User: The target is a TetR family transcriptional regulator from Coriobacteriia.

Target sequence: MTAVQSSSREKILAAARNEFWKHGFEKASLRTIAQQTHMTTGAIYGYFTSKQALFDALVEPAAAGLLALFEKAQEDFYALSPDKQGMEAMLDYTLAVSKRITEALYANRDSFLLVLEKAGGTPWENYVDRFVEIEVKSTAEYIEICNARSNESMSPISGILAHALARSYFSCVFEIFYNEPDEGIAATYIQELVYFYHSGYASLFDKLRS

Starting minibinder: NEEIIATIEMIKYLTSRMQELEKKLQALSDKSDQEEGFKLEEKMSQAYHKYRSNMDKLDKLLNQ

Predicted structure:
Amino acid sequence: MTAVQSSSREKILAAARNEFWKHGFEKASLRTIAQQTHMTTGAIYGYFTSKQALFDALVEPAAAGLLALFEKAQEDFYALSPDKQGMEAMLDYTLAVSKRITEALYANRDSFLLVLEKAGGTPWENYVDRFVEIEVKSTAEYIEICNARSNESMSPISGILAHALARSYFSCVFEIFYNEPDEGIAATYIQELVYFYHSGYASLFDKLRS
Amino acid sequence: NEEIIATIEMIKYLTSRMQELEKKLQALSDKSDQEEGFKLEEKMSQAYHKYRSNMDKLDKLLNQ
């Protein structure tokens, strides 16, 4: 019966979320999940084909969606007219995107806490690195565009520094997210962080022209 | 026809093996058997995947 299967599926997911949160993916036990739901381990397989499938059901819609949102935001920036790609316009754009990212994070807070803290041993364990890689690539592309459009002659940013700055930014964002349950307060902090990093990049780019 | 019969026999074997593994899992004490529990869960996963594969094969054979 569809309604009964849906209710059992939801009970399995709730027990699984608790088990993954307590022990992480690798140490989570299907036997424990089965016991908490008053099912056999074999019966769990009627709903989810593997421990990985169970973890994916809890995190994938939110985690993949946010990554896609961030990738699309970067692509959309480069589709703007040239007069909307200056440093001031970049600040306004980044503030708008950061607001959308914050909303997505808090709409699915439990799933993001799980993927960020408990995904060791899954394809999701390098989730933050995906954002860092996108940001590093976008920074390099921005410098190329600036150099192609004007008499500007900016040196490339070093790979080590670009990675460190991108990593530090996302580390700060996720640190705020982890420690601040109130979305409104977190949004304010993240906007301040965006301003901080934007100003730092502006200063760095001025140096690279020298 | 011979392939259909062999597939059905494999499904019966895998069903019996999964029942046996479930009994072993239920017989384990709490945390003192954690390593054995993970080993039995691995064996159950392998048996289930083979069972699913044979069920899919049977469906194809019956629908030609």

Reply: Every structure and outcome here reflects a computed view of the interface, not a laboratory measurement.

User: True or false: with the starting binder as the reference, changing it by E22Q, S29Y and Y48H would favor binding.

Reply: False; it is predicted to disfavor binding. These changes sit in the binder's first helix, connecting loop and second helix, respectively. Neither this design nor the start can be placed reliably on the target, so there are no contacts to explain the result.

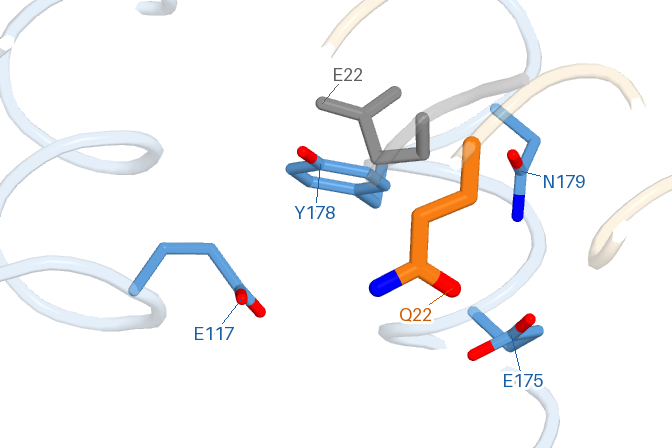
Binder change E22Q near target E117, E175, Y178 and N179, with the old binder overlaid on the new pose, the old side chain gray, the new one orange and target residues blue. Only one of the repeated predictions is pictured each time, with dashes for its possible hydrogen bonds; the description keeps to bonds found in a majority of the models.

User: Briefly: L28Q with F38M, and binding?

Reply: The pair is predicted to impair it. A hydrophobic residue in the binder's loop turns polar, and a ring on its second helix becomes a flexible chain. The binding position stays uncertain, and the two effects cannot be separated.

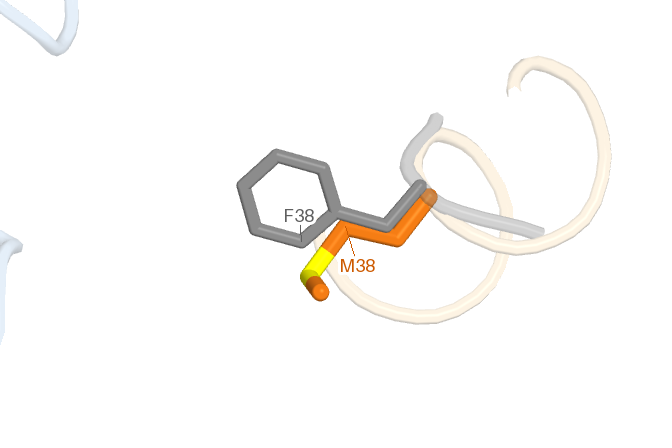
Binder change F38M, with the old binder overlaid on the new pose and no target residue near enough to draw.

User: Before I order E22S with M44L, does that hurt binding?

Reply: Yes, predicted binding suffers. The binder gives up a negative charge on its first helix and takes a branched side chain on its second. No dependable interface emerges to show why this fares worse.

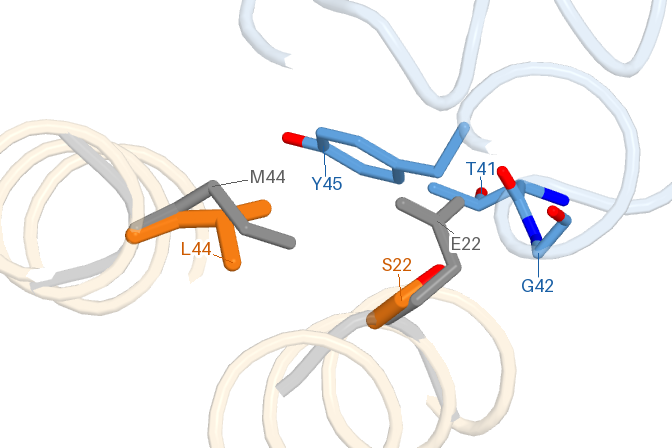
Binder changes E22S and M44L near target T41, G42 and Y45, with the old binder overlaid on the new pose.

User: Does E41T with Y48A compromise binding relative to the reference?

Reply: Yes, it is expected to. Both changes shorten side chains on the binder's second helix, removing a charge and an aromatic ring. The placement is again too doubtful to tie the decline to any contact.

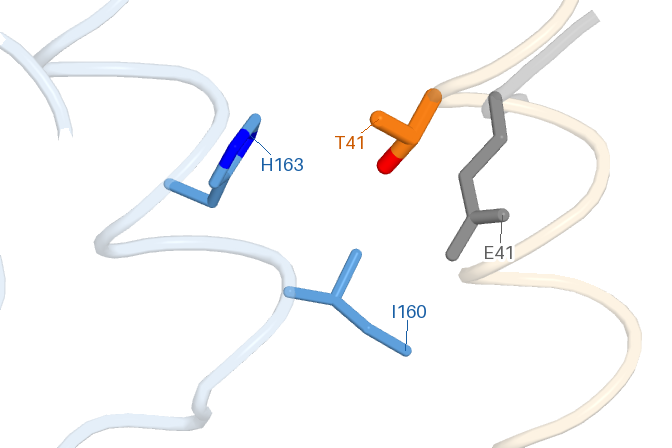
Binder change E41T near target I160 and H163, with the old binder overlaid on the new pose.

User: D30V, E41K and S45A: keep or toss?

Reply: Toss; modelled binding worsens. The binder loses an acid in its loop, while its second helix has a charge reversed and a hydroxyl removed. Without a settled complex, the cause remains open.

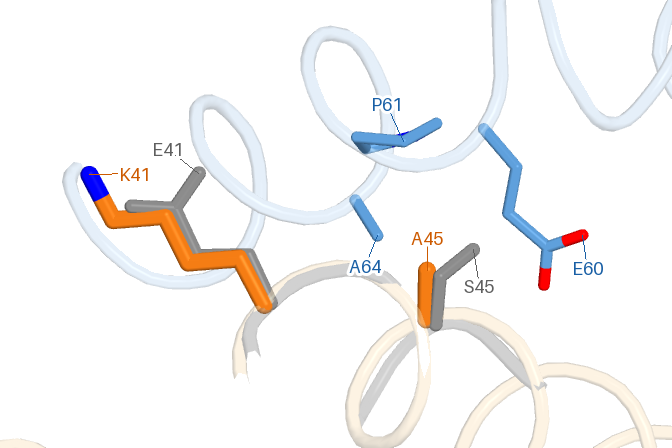
Binder changes E41K and S45A near target E60, P61 and A64, with the old binder overlaid on the new pose.

User: Good or bad for binding: L25V, L28A and M44Y?

Reply: Bad, by the prediction. Leucines in the binder's first helix and loop shrink, and its second helix gains a ring. This design also lacks a trustworthy interface to interpret, and the start remains the reference.

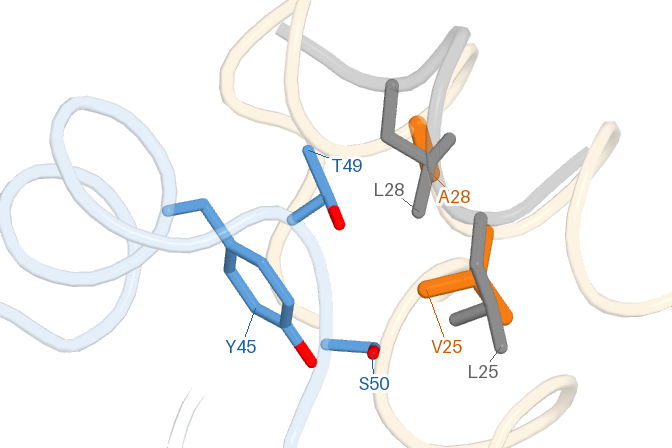
Binder changes L25V and L28A near target Y45, T49 and S50, with the old binder overlaid on the new pose.

User: True or false: F38L alone would favor binding relative to the reference.

Reply: True, according to the prediction. Where the start has no clear placement, this design settles on a defined site, with L38 on its second helix resting against target K27 and S29. Leucine may fit beside the hydrocarbon part of that lysine and the neighboring loop more easily than a broad, rigid phenyl ring. As the only change, F38L earns the credit, and this design becomes the reference.

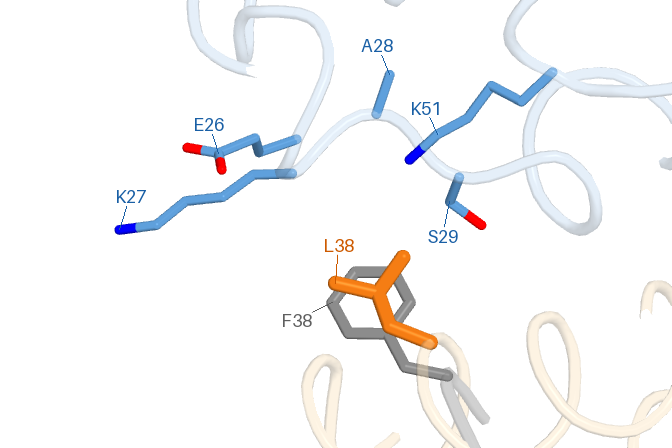
Binder change F38L with target E26, K27, A28, S29 and K51.

User: Briefly: what do E22T and L38Y do to binding?

Reply: They are predicted to impair it severely. In the reference, binder E22 lies against target T40 and T41 and hydrogen bonds to the backbone of target T41 and G42, while binder L38 meets target K27 and S29. The new design loses its defined placement. Threonine may be too short to reach that backbone, and tyrosine restores a bulky ring at binder position 38. Either could be responsible, and neither is kept.

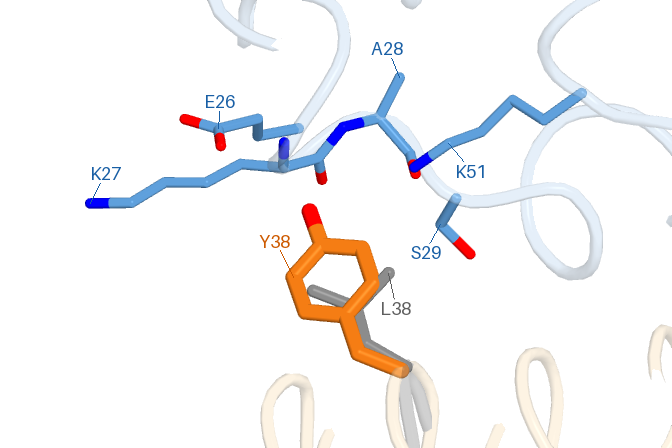
Binder change L38Y overlaid on the reference pose, with target E26, K27, A28, S29 and K51.

User: Before L25Y and Y48F go on the order sheet, do they hurt binding?

Reply: Yes, predicted binding suffers greatly. Binder L25, on the first helix, sits against target R31 and T41 in the reference, and binder Y48 leans on target Y45 and T49. With more bulk at the first position and no hydroxyl at the second, the arrangement is no longer reliable. This pair alone cannot show which change matters.

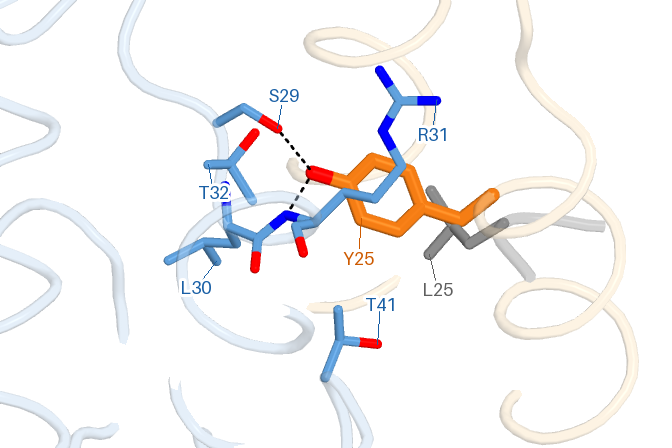
Binder change L25Y with target S29, L30, R31, T32 and T41.

User: Does L25Y by itself compromise binding?

Reply: Yes, the computed loss is large. The binder again has no clear position, so L25Y is enough to do the damage. The space by target R31 and T41 probably accommodates leucine but not a long aromatic side chain. The effect of Y48F alone stays unknown, and the reference still carries only F38L.

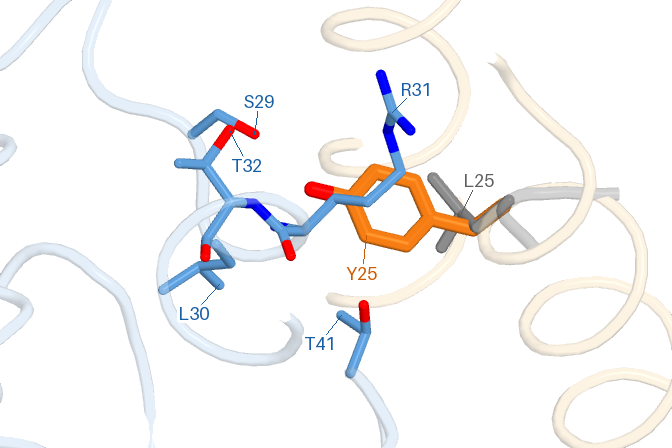
Binder change L25Y overlaid on the reference pose, with target S29, L30, R31, T32 and T41.

User: L38I: keep or toss, binding-wise?

Reply: Toss; predicted binding worsens sharply. Leucine's packing against target K27 and S29 gives way to an uncertain placement. Isoleucine is the same size and also hydrophobic, but it branches closer to the backbone. Together with phenylalanine's showing in the start, this suggests that binder position 38 depends on shape as well as hydrophobicity.

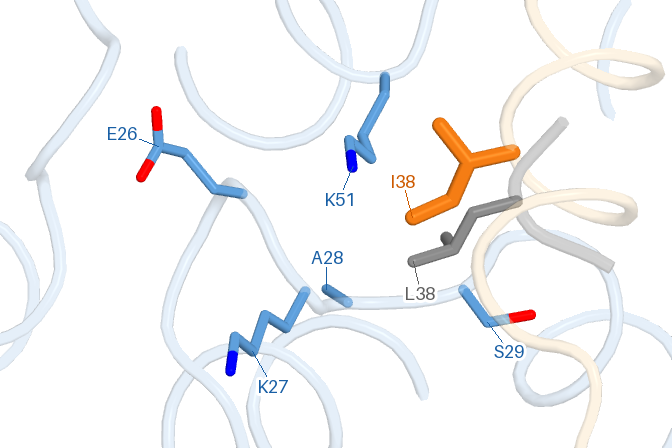
Binder change L38I with target E26, K27, A28, S29 and K51.

User: Good or bad for binding: M44F with H49Q?

Reply: Good, in the prediction. Both sit on the binder's second helix. Binder M44 contacts target Y45, and F44 keeps that contact while also covering target G42. Glycine has no side chain, so it plausibly leaves room on the target helix for a flat ring.

Binder H49 only grazes target T49 and S50, whereas Q49 hydrogen bonds to the backbone of target T49, a natural role for a flexible amide beside a loop. Either change or both may supply the gain, and both join F38L in the new reference.

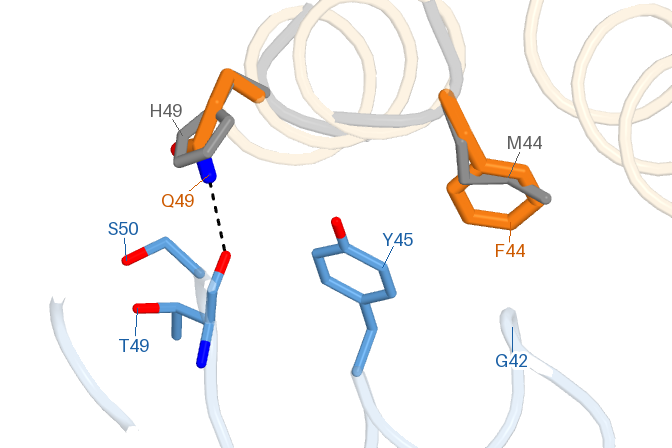
Binder changes M44F and H49Q with target G42, Y45, T49 and S50.

User: True or false: F44I with Y48V would favor binding.

Reply: False; the pair is predicted to disfavor it strongly. In the reference, binder F44 covers target G42 and Y45, while binder Y48 rests on target Y45 and T49 and hydrogen bonds to the backbone of that tyrosine. With both rings gone, no convincing placement remains. Smaller, beta-branched residues probably cannot span this surface, and valine's side chain cannot hydrogen bond, though each change's share is unknown. The reference stands.

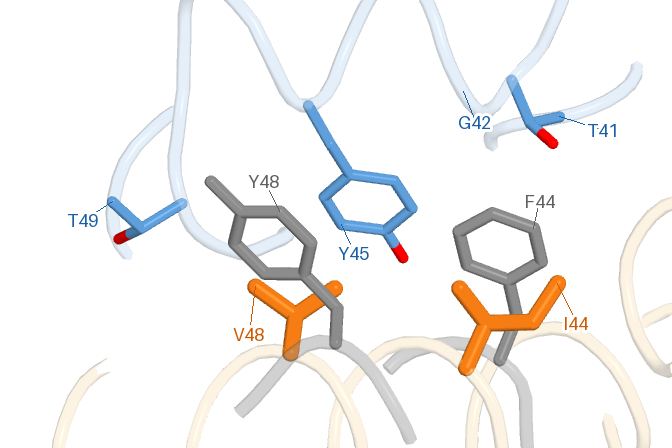
Binder changes Y48V and F44I with target T41, G42, Y45 and T49.

User: Briefly: D30N, Q34H and S45E, and binding?

Reply: Together they improve predicted binding. In the binder's loop, D30 has no lasting contact, but N30 hydrogen bonds to target R31 and Q35. On the second helix, binder Q34 just brushes target H23, whereas H34 hydrogen bonds to the backbone of target K27.

Binder S45 scarcely reaches target Y45. The longer E45 hydrogen bonds to it, lies against it and target S50, and bonds to the backbone of target K51. The unchanged binder E35 also gains a salt bridge with target K27. The wider polar network likely explains the improvement, but no change can be singled out. All three enter the reference.

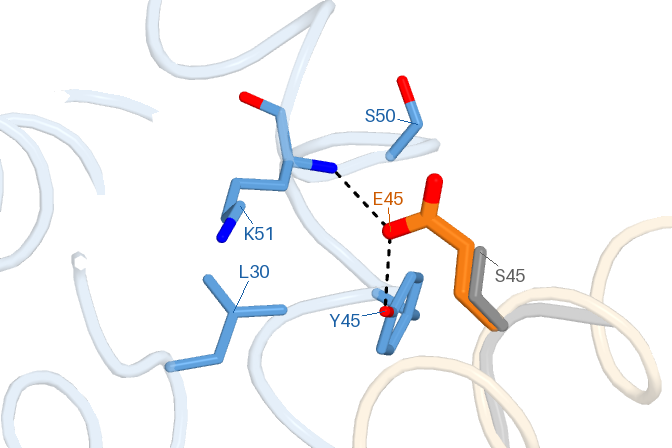
Binder change S45E with target L30, Y45, S50 and K51.

User: Before I order L28V with Q49S, does that pair hurt binding?

Reply: Yes, binding is expected to suffer. In the binder's loop, L28 rests against target R31, which V28 hardly reaches. Binder Q49's hydrogen bond to the backbone of target T49 disappears, and S49 finds no stable partner. Both replacements seem too short. Binder E41 gains packing and a salt bridge with target R31, apparently not enough to compensate, so neither change is kept.

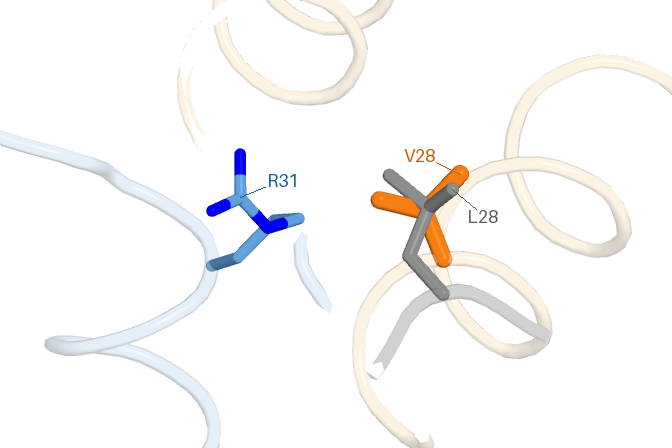
Binder change L28V with target R31.

User: Which design comes out best overall?

Reply: The one carrying D30N, Q34H, F38L, M44F, S45E and H49Q. It is predicted to bind far better than the start, with a confidently modelled interface.

Its sequence: NEEIIATIEMIKYLTSRMQELEKKLQALSNKSDHEEGLKLEEKFEQAYQKYRSNMDKLDKLLNQ

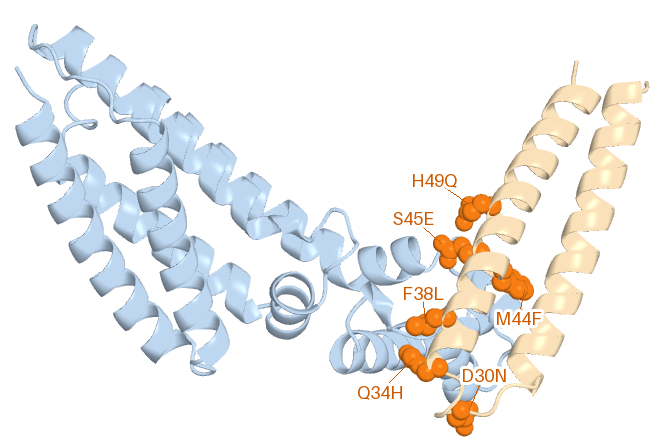
The whole final complex, with the target pale blue, the binder pale orange and side chains that differ from the start as orange spheres.

User: What does this target want from a binder?

Reply: The predictions favor well-fitted hydrophobic side chains among polar ones that reach the target's backbone. The firmest evidence, from single changes, is for leucine at binder position 38, against target K27 and S29, and at position 25, against target R31 and T41. Combined changes support binder L28 beside target R31, and aromatic F44 and Y48 around target Y45.

The favored polar residues, also judged only in combinations, are binder E22 for the backbone of target T41 and G42, binder N30 for target R31 and Q35, binder H34 for the backbone of target K27, binder E45 for target Y45 and the K51 backbone, and binder Q49 for the backbone of target T49. In the final model, binder E41 also hydrogen bonds to target S29 and the backbone of target L30 and R31. Binder E35 pairs with target K27 and binder R52 rests on target T49, though no design varies either.

The predictions argue against tyrosine at binder position 25 and against isoleucine or phenylalanine at 38. With less certainty about each position, they also discourage tyrosine at 38, shorter side chains at 22, 28 and 49, and small branched residues in place of the rings at 44 and 48.